# Mutating a minibinder along a strand of a bacterial F5/8 type C domain-containing protein

The starting design was a 70-residue minibinder that lay with its first strand paired against a strand of its target, a bacterial F5/8 type C domain-containing protein.

Target sequence: MRKRLMSERSSRPPERPGEIDIASRATVAYSSEDPAHPVEHLIDGHYGRGSTHWASARTNATERIVLEFDRPQQISCLVYEVEECRQERTQEVRVEVSSDHGRTYRQVLVQEYTFSPQGAIFQHEELRLELPAITHLSLTIVPNKSGSGIASLTALRLFA

Starting binder: IELRDPGEVLVIINIKREFTEEELKRFIEYDLPDRLKRLLDPDSIVRSVEFKESRKNGKRYQLIFIVELP

Computed backbone of the complex, before any changes:
């Protein structure tokens, strides 16, 4: 979904050379969103602790976010972040990519991360992936593998 | 952490920060094999394993696998 305040194209410039402007280059499809924490918060230029986040509208449901690129995209690095300081939960993130317009996907990442209010509360991942000619990038998120929870992500960044 | 081959999957399991050394040893030996089978195709081949230790409280570990899918 493309969505932007008309007065600015982005809230801040890219931090690093080669960063892909997802807002201008892709349509973001999503399975659910809390209206207070929409998918735009993933790519709005706010990163790190205390930043904006996407959250699912549903509890205990597997969620999906798909980036459909306007043109095939070279991706060399993926960064994602999650902040969870209120509950213990194990979130699974699975990343799949397609080079054939979403007809077939191949899996490139599966990660489990356990948050604990008195331990790990912030996940920052920087993953070097050599992904040529990507038309679609899919994230599948299980909010909590050991109980109830809401799926969330605070940042998603891609670099050529 | 790099994924270089299209037939490979990067699998990352972040272990709880509260694990003692003995708890980690038991997890790797007794729990991890079943967990990998549930996360991946049972026929998957583990190509490499990297073991990272968090130094913040001395109890957190990250296990990183590069796995070839069938």
């Amino acid at each position: 979904m493309r969505k932007r305040l008309m007065s600015e194209r982005s809230s801040r410039p890219p931090e690093r050379p080669g960063e892909i402007d997802i807002a201008s280059r892709a349509t973001v499809a999503y399975s659910s969103e809390d209206p207070a924490h929409p998918v735009e918060h993933l790519i709005d230029g706010h990163y790190g602790r205390g930043s904006t986040h996407w959250a699912s509208a549903r509890t205990n449901a597997t969620e999906r976010i798909v980036l459909e690129f306007d043109r095939p995209q070279q991706i060399s690095c993926l960064v994602y972040e999650v902040e969870e300081c209120r509950q213990e939960r194990t979130q699974e993130v699975r990343v799949e990519v397609s080079s054939d317009h979403g007809r077939t996907y191949r899996q490139v990442l599966v990660q489990e991360y356990t948050f604990s209010p008195q331990g790990a509360i912030f996940q920052h991942e920087e993953l070097r992936l050599e992904l040529p000619a990507i038309t679609h990038l899919s994230l599948t998120i299980v909010p909590n593998k050991s109980g109830s929870g809401i799926a969330s992500l605070t940042a998603l960044r891609l670099f050529a | 952490i790099e994924l270089r081959d299209p037939g490979e999957v990067l699998v990352i399991i972040n272990i709880k920060r509260e694990f003692t050394e003995e708890e980690l040893k038991r997890f790797i030996e007794y729990d991890l094999p079943d967990r990998l089978k549930r996360l991946l195709d049972p026929d998957s081949i583990v190509r490499s394993v990297e073991f990272k230790e968090s130094r913040k409280n001395g109890k957190r570990y990250q296990l990183i696998f590069i796995v070839e899918l069938p």

All structures were modelled, and each mutation's effect was inferred from a computed assessment of the interface, with nothing measured.

Binder residues L10, I12 and N14 made backbone hydrogen bonds along the target's V108, V110 and E112. The binder's N-terminal loop ran beside target R128 and L129. From its first helix, R35 formed a salt bridge with target E112, and L39 rested against target V110 and E112. Each step below tested one binder mutation against the baseline, meaning the best design up to that point.

## The N-terminal loop and the strands

Step 1 changed L to I at position 3, in the N-terminal loop. The leucine had touched target V108 and L129 and shared a backbone hydrogen bond with R128. The mutation was predicted to boost binding greatly, and it entered the baseline. I3 gave up V108, kept the other contacts and added a backbone bond to target E130, although binder I1 and N14 lost hydrogen bonds. Beta-branched residues favor an extended backbone, which may have helped this loop pair with the target.

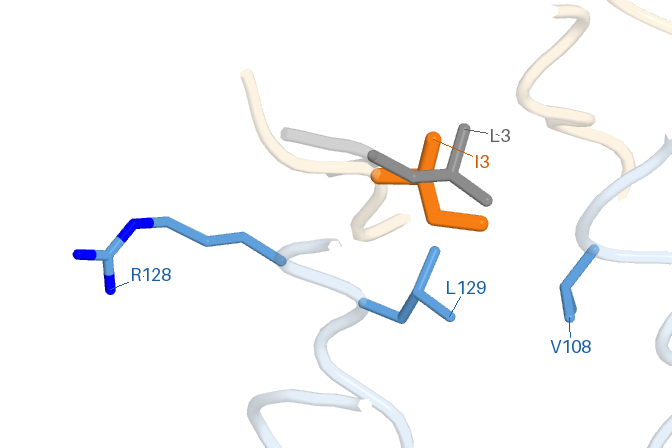
L to I at position 3, with the old side chain in gray, the new one in orange and target V108, R128 and L129 in blue. Here and below, any dashes link polar atoms that lie close in one sampled model; the text counts only contacts that most of the models share.

Step 2 made the reverse swap in the first strand, I to L at position 12. The isoleucine had sat against target L109 and Q111, its backbone bonded to V110. Predicted binding was much weaker. Leucine kept those neighbors and even added a backbone bond to target E112, so its own contacts did not explain the drop. Contacts lost at binder E2, V11 and N57 suggested that its different shape shifted the fit.

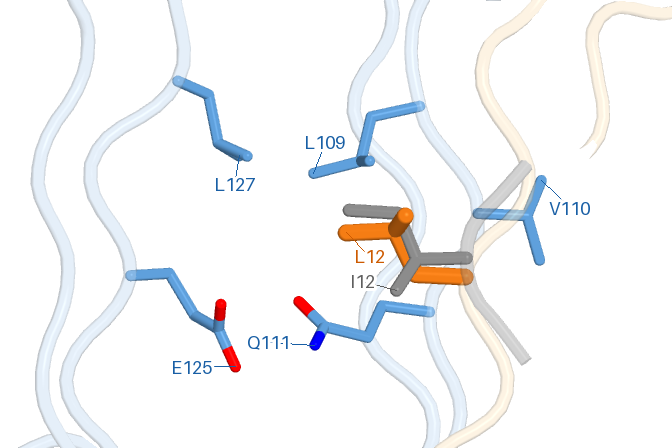
I to L at position 12, with target L109, V110, Q111, E125 and L127.

In the second strand, step 3 tried N to K at position 57, where asparagine had hydrogen-bonded to target E125 and the backbone of H124. This was predicted to diminish binding. Lysine held the H124 bond but lost E125 despite their opposite charges, and binder R60 lost its bond to target S116. The shorter amide probably suited the spacing better.

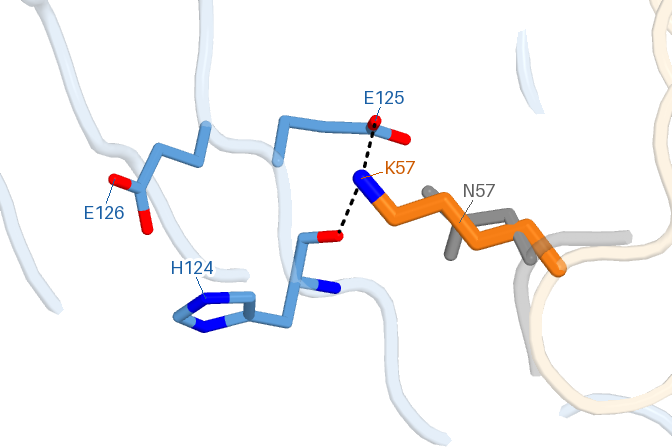
N to K at position 57, beside target H124, E125 and E126.

## The first helix and its neighboring loops

Step 4 changed E to R at position 22, a helix site with no consistent target contact. Predicted binding was essentially unchanged, and the baseline kept glutamate. Arginine did not engage the target either, so the charge reversal was probably too remote to matter.

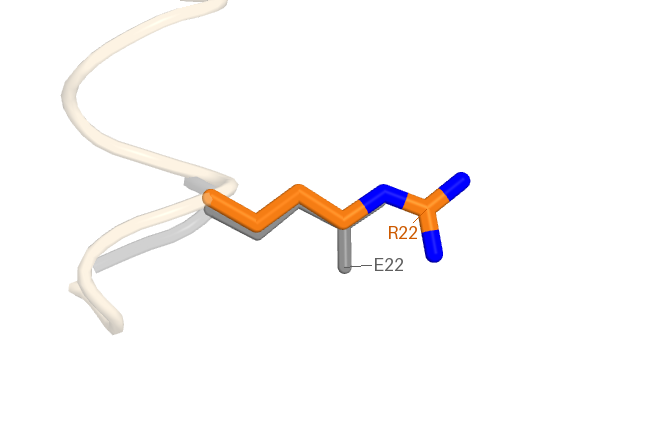
E to R at position 22, with no target residue near enough to be drawn.

Step 5 tested L to V at position 40, in the loop after the helix, where leucine had only grazed target R94, Q107 and V110. Predicted binding fell sharply. Valine retained just a faint contact with V110, while binder N57 lost its hydrogen bonds to target H124 and E125. Leucine's particular shape may have supported the binder's fold or its seating on the target.

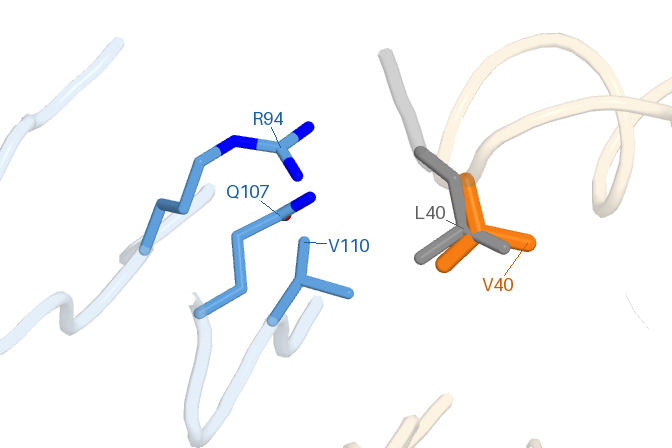
L to V at position 40, near target R94, Q107 and V110.

Next door, step 6 changed L to M at position 39. This helix residue had leaned on target V110 and hydrogen-bonded through its backbone to R94. Predicted binding was stronger, and M39 joined I3 in the baseline. Methionine made the same contacts, but binder D41 gained a salt bridge with target R94, while also nearing the like-charged E96, and binder R60 settled against target T114. The flexible, unbranched side chain may have let the surrounding surfaces fit more closely.

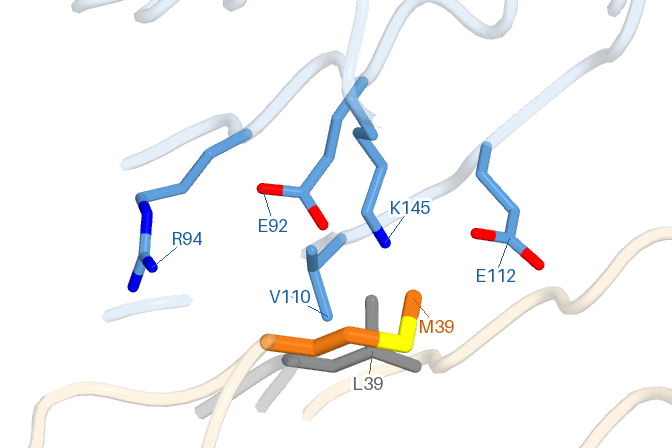
L to M at position 39, with target E92, R94, V110, E112 and K145.

Step 7 tried K to L at position 16, in the loop before the helix. The lysine had reached target E88 and T114 in the starting design but had no lasting contact in the baseline. The mutation was predicted to diminish binding. Leucine also found no partner, and losses elsewhere included the salt bridge from binder R55 to target E125. Local contacts offered no explanation.

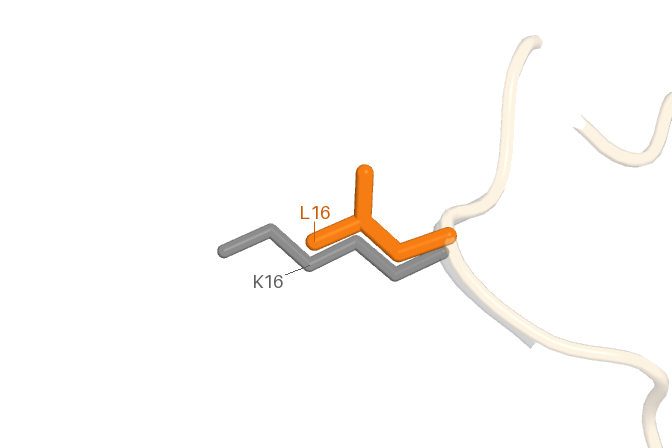
K to L at position 16, with no target residue within drawing range.

## Around the target's V110 and E130

Step 8 changed I to T at position 12. In this baseline, isoleucine lay against target L109 and Q111, with backbone bonds to V110 and E112. Predicted binding was far weaker, and the variant could not be placed reliably on the target. Threonine is also beta-branched, but smaller and more polar, which suggested that branching alone was not enough.

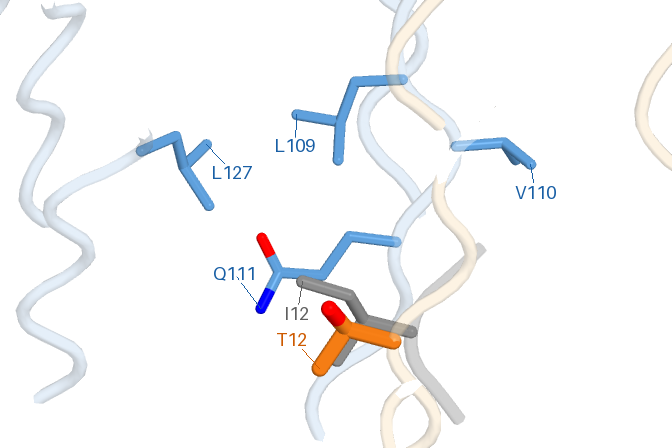
I to T at position 12, with the variant overlaid on the earlier design's pose beside target L109, V110, Q111 and L127.

Step 9 made the mutation V to A at position 11, where valine had rested on target V110. Binding was predicted to weaken. Alanine scarcely reached V110, and neighboring binder I12 lost its contact with target L109. Trimming the side chain likely cost both hydrophobic contact and some preference for a strand conformation.

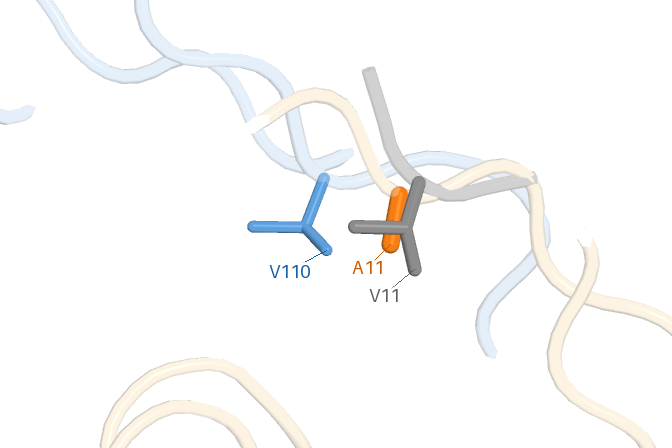
V to A at position 11, opposite target V110.

Back in the N-terminal loop, step 10 changed R to A at position 4. The arginine had lain against target E130. Predicted binding stayed about level, and the mutation was not carried forward. Alanine only brushed E130, so the long, charged side chain apparently contributed little, or new contacts at binder V9 and M39 made up for it.

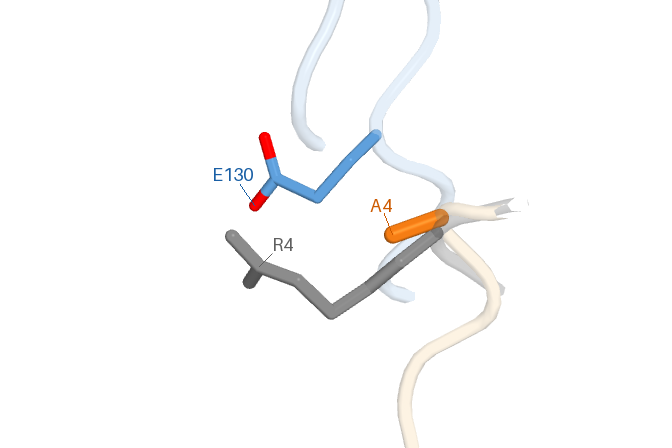
R to A at position 4, beside target E130.

Step 11 tested V to Y at position 11, again replacing the valine that touched target V110. This was predicted to diminish binding greatly. Tyrosine still met V110, and binder I13 gained contact with target E112, but binder R4 and R60 lost theirs with target E130 and A120, respectively. Together with the alanine result, this pointed to a site suited to valine's moderate size and branching.

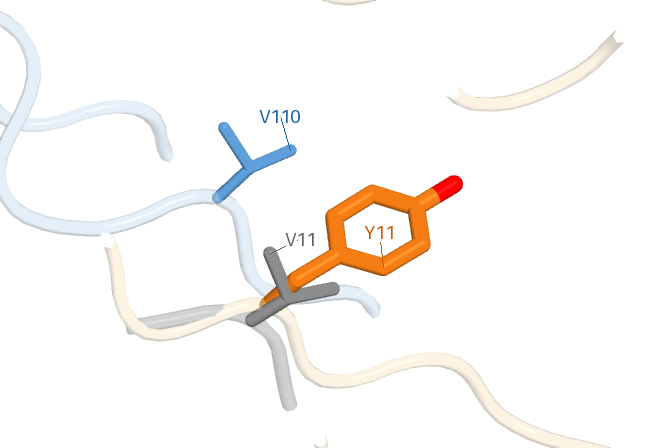
V to Y at position 11, with target V110.

## The loops facing the target's Q107 and G119

Step 12 changed L to Y at position 40, where leucine had lightly touched target R94, Q107 and V110. Much weaker predicted binding followed. Tyrosine formed a hydrogen bond with Q107, but binder M39 lost its backbone bond to target R94, and binder V11 came away from target V110. Since a smaller and a larger residue both did poorly, leucine plausibly acted as a well-fitted spacer.

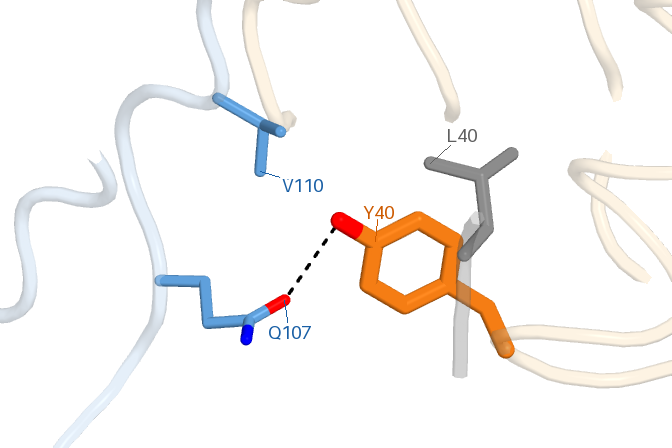
L to Y at position 40, with the old binder overlaid on the new pose near target Q107 and V110.

Step 13 tried K to M at position 59, between the binder's second and third strands. The lysine had lain across G119 and A120 in a target loop. Predicted binding was weaker. Methionine kept G119 but lost A120, and binder R4 and V11 also lost contacts. A nonpolar tip may have been less suitable at this loop site.

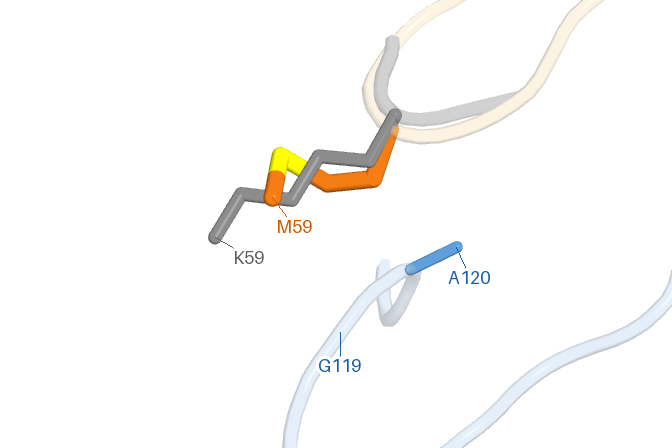
K to M at position 59, against target G119 and A120.

Step 14 changed K to Q at position 59, replacing the same lysine over target G119 and A120. There was no appreciable change in predicted binding, so lysine stayed. Glutamine preserved both contacts. Read alongside methionine, this suggested that a long side chain with a polar end sufficed, with or without a positive charge.

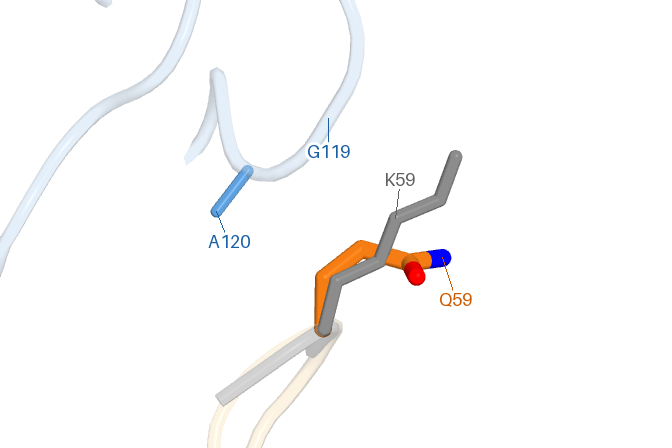
K to Q at position 59, against target G119 and A120.

## The first strand along the target's L109 to Y113

Step 15 tested N to D at position 14. The asparagine had touched target E112 and Y113, with a backbone hydrogen bond to E112. The swap was predicted to diminish binding substantially. Aspartate kept only Y113, and the salt bridge from binder D41 to target R94 was among the other losses. Because the two side chains are nearly the same size, repulsion from the acidic E112 was a likely cause.

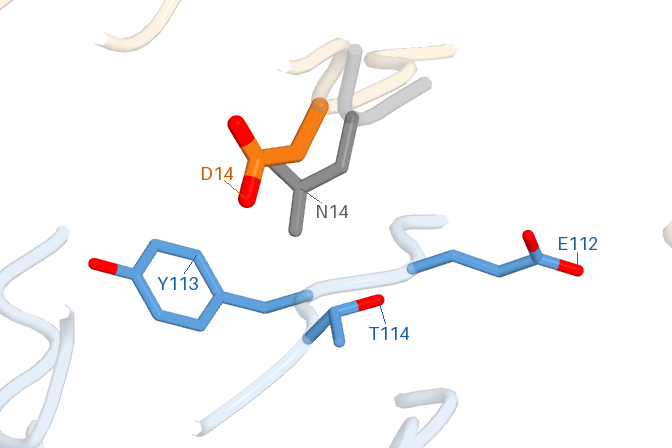
N to D at position 14, with target E112, Y113 and T114.

Step 16 changed I to Y at position 12, where isoleucine nestled against target L109 and Q111. Predicted binding dropped steeply, and no trustworthy bound arrangement emerged. There were thus no new contacts to inspect, though the aromatic ring may have been too bulky to let the strands pair.

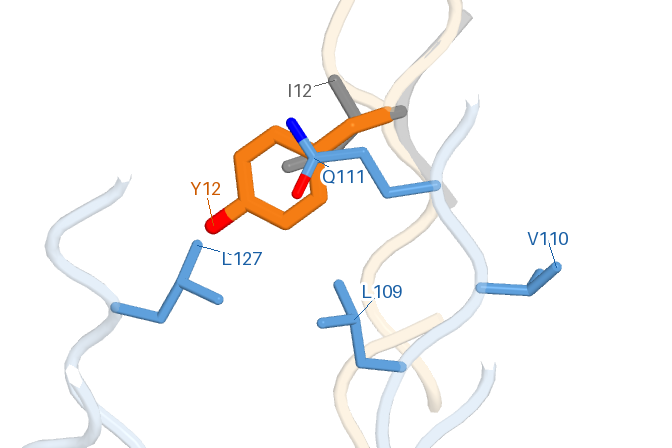
I to Y at position 12, with the variant superimposed on the earlier design's pose near target L109, V110, Q111 and L127.

Step 17 tried I to N at position 12, replacing the same side chain beside target L109 and Q111. Binding was predicted to be far weaker, with the binder's placement uncertain. Asparagine is polar and a poor strand former, so it probably supplied neither the hydrophobic surface nor the backbone preference of isoleucine.

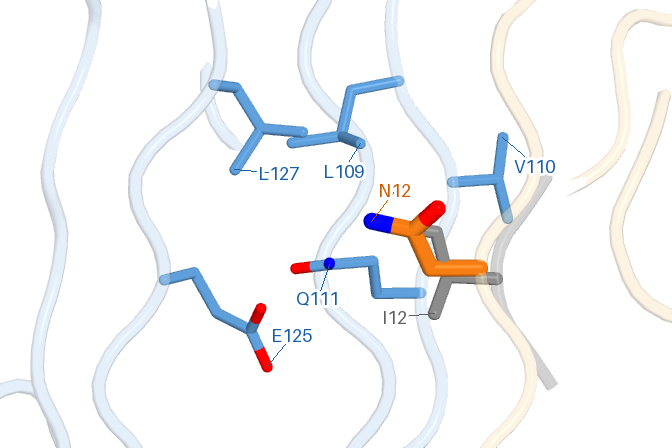
I to N at position 12, with target L109, V110, Q111, E125 and L127.

Step 18 made the mutation I to D at position 12, where isoleucine touched target L109 and Q111 and paired with V110 and E112. This too was predicted to diminish binding greatly, and it left the docking unresolved. Aspartate would have put a charge against the nonpolar L109, in a region already holding the target's acidic E112 and E125.

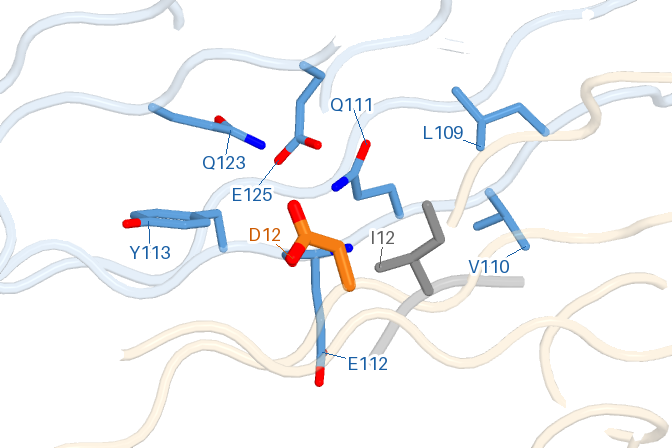
I to D at position 12, with the variant overlaid on the earlier design's pose among target residues including L109, Q111, E112 and E125.

## What this target wants from a binder

The best design overall came from step 6 and carried L to I at position 3 and L to M at position 39. Its interface was modelled with confidence, and its predicted binding was much stronger than that of the starting design.

Final binder: IEIRDPGEVLVIINIKREFTEEELKRFIEYDLPDRLKRMLDPDSIVRSVEFKESRKNGKRYQLIFIVELP

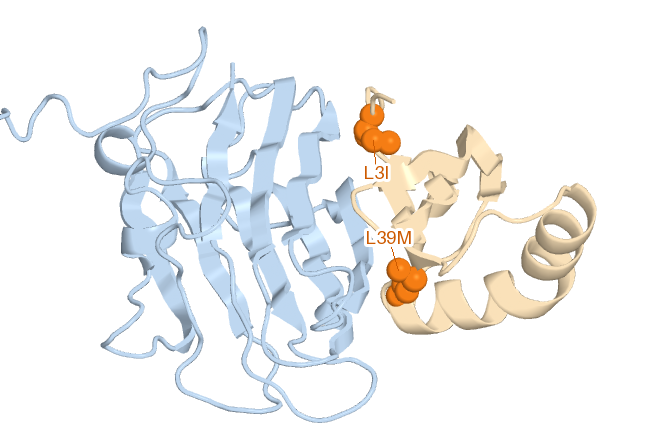
The whole final complex, with the target in pale blue, the binder in pale orange and the side chains that differ from the start as orange spheres.

The predictions favored a binder strand paired with the target from V108 to E112. Binder position 12 called for isoleucine, probably because it is both hydrophobic and beta-branched, and even leucine was a poor substitute. Valine suited position 11 better than a tiny or an aromatic side chain, and position 14 favored a neutral amide over an acid beside target E112.

Around that strand, the predictions favored a branched isoleucine at binder position 3, pairing with target R128 and E130, and a flexible methionine at position 39, over target V110. They also preferred leucine at binder position 40, a short hydrogen-bonding asparagine at 57 and a long, polar-ended residue at 59. Positions 4 and 22 each tolerated the one replacement tried.

The changes to avoid, by these predictions, were polar or reshaped side chains at binder position 12, a negative charge at 14, size changes at 11 and 40, and nonpolar replacements for the lysines at 16 and 59. Positions 16 and 40 mattered despite little or no target contact, so sparse contacts alone did not make a residue safe to mutate.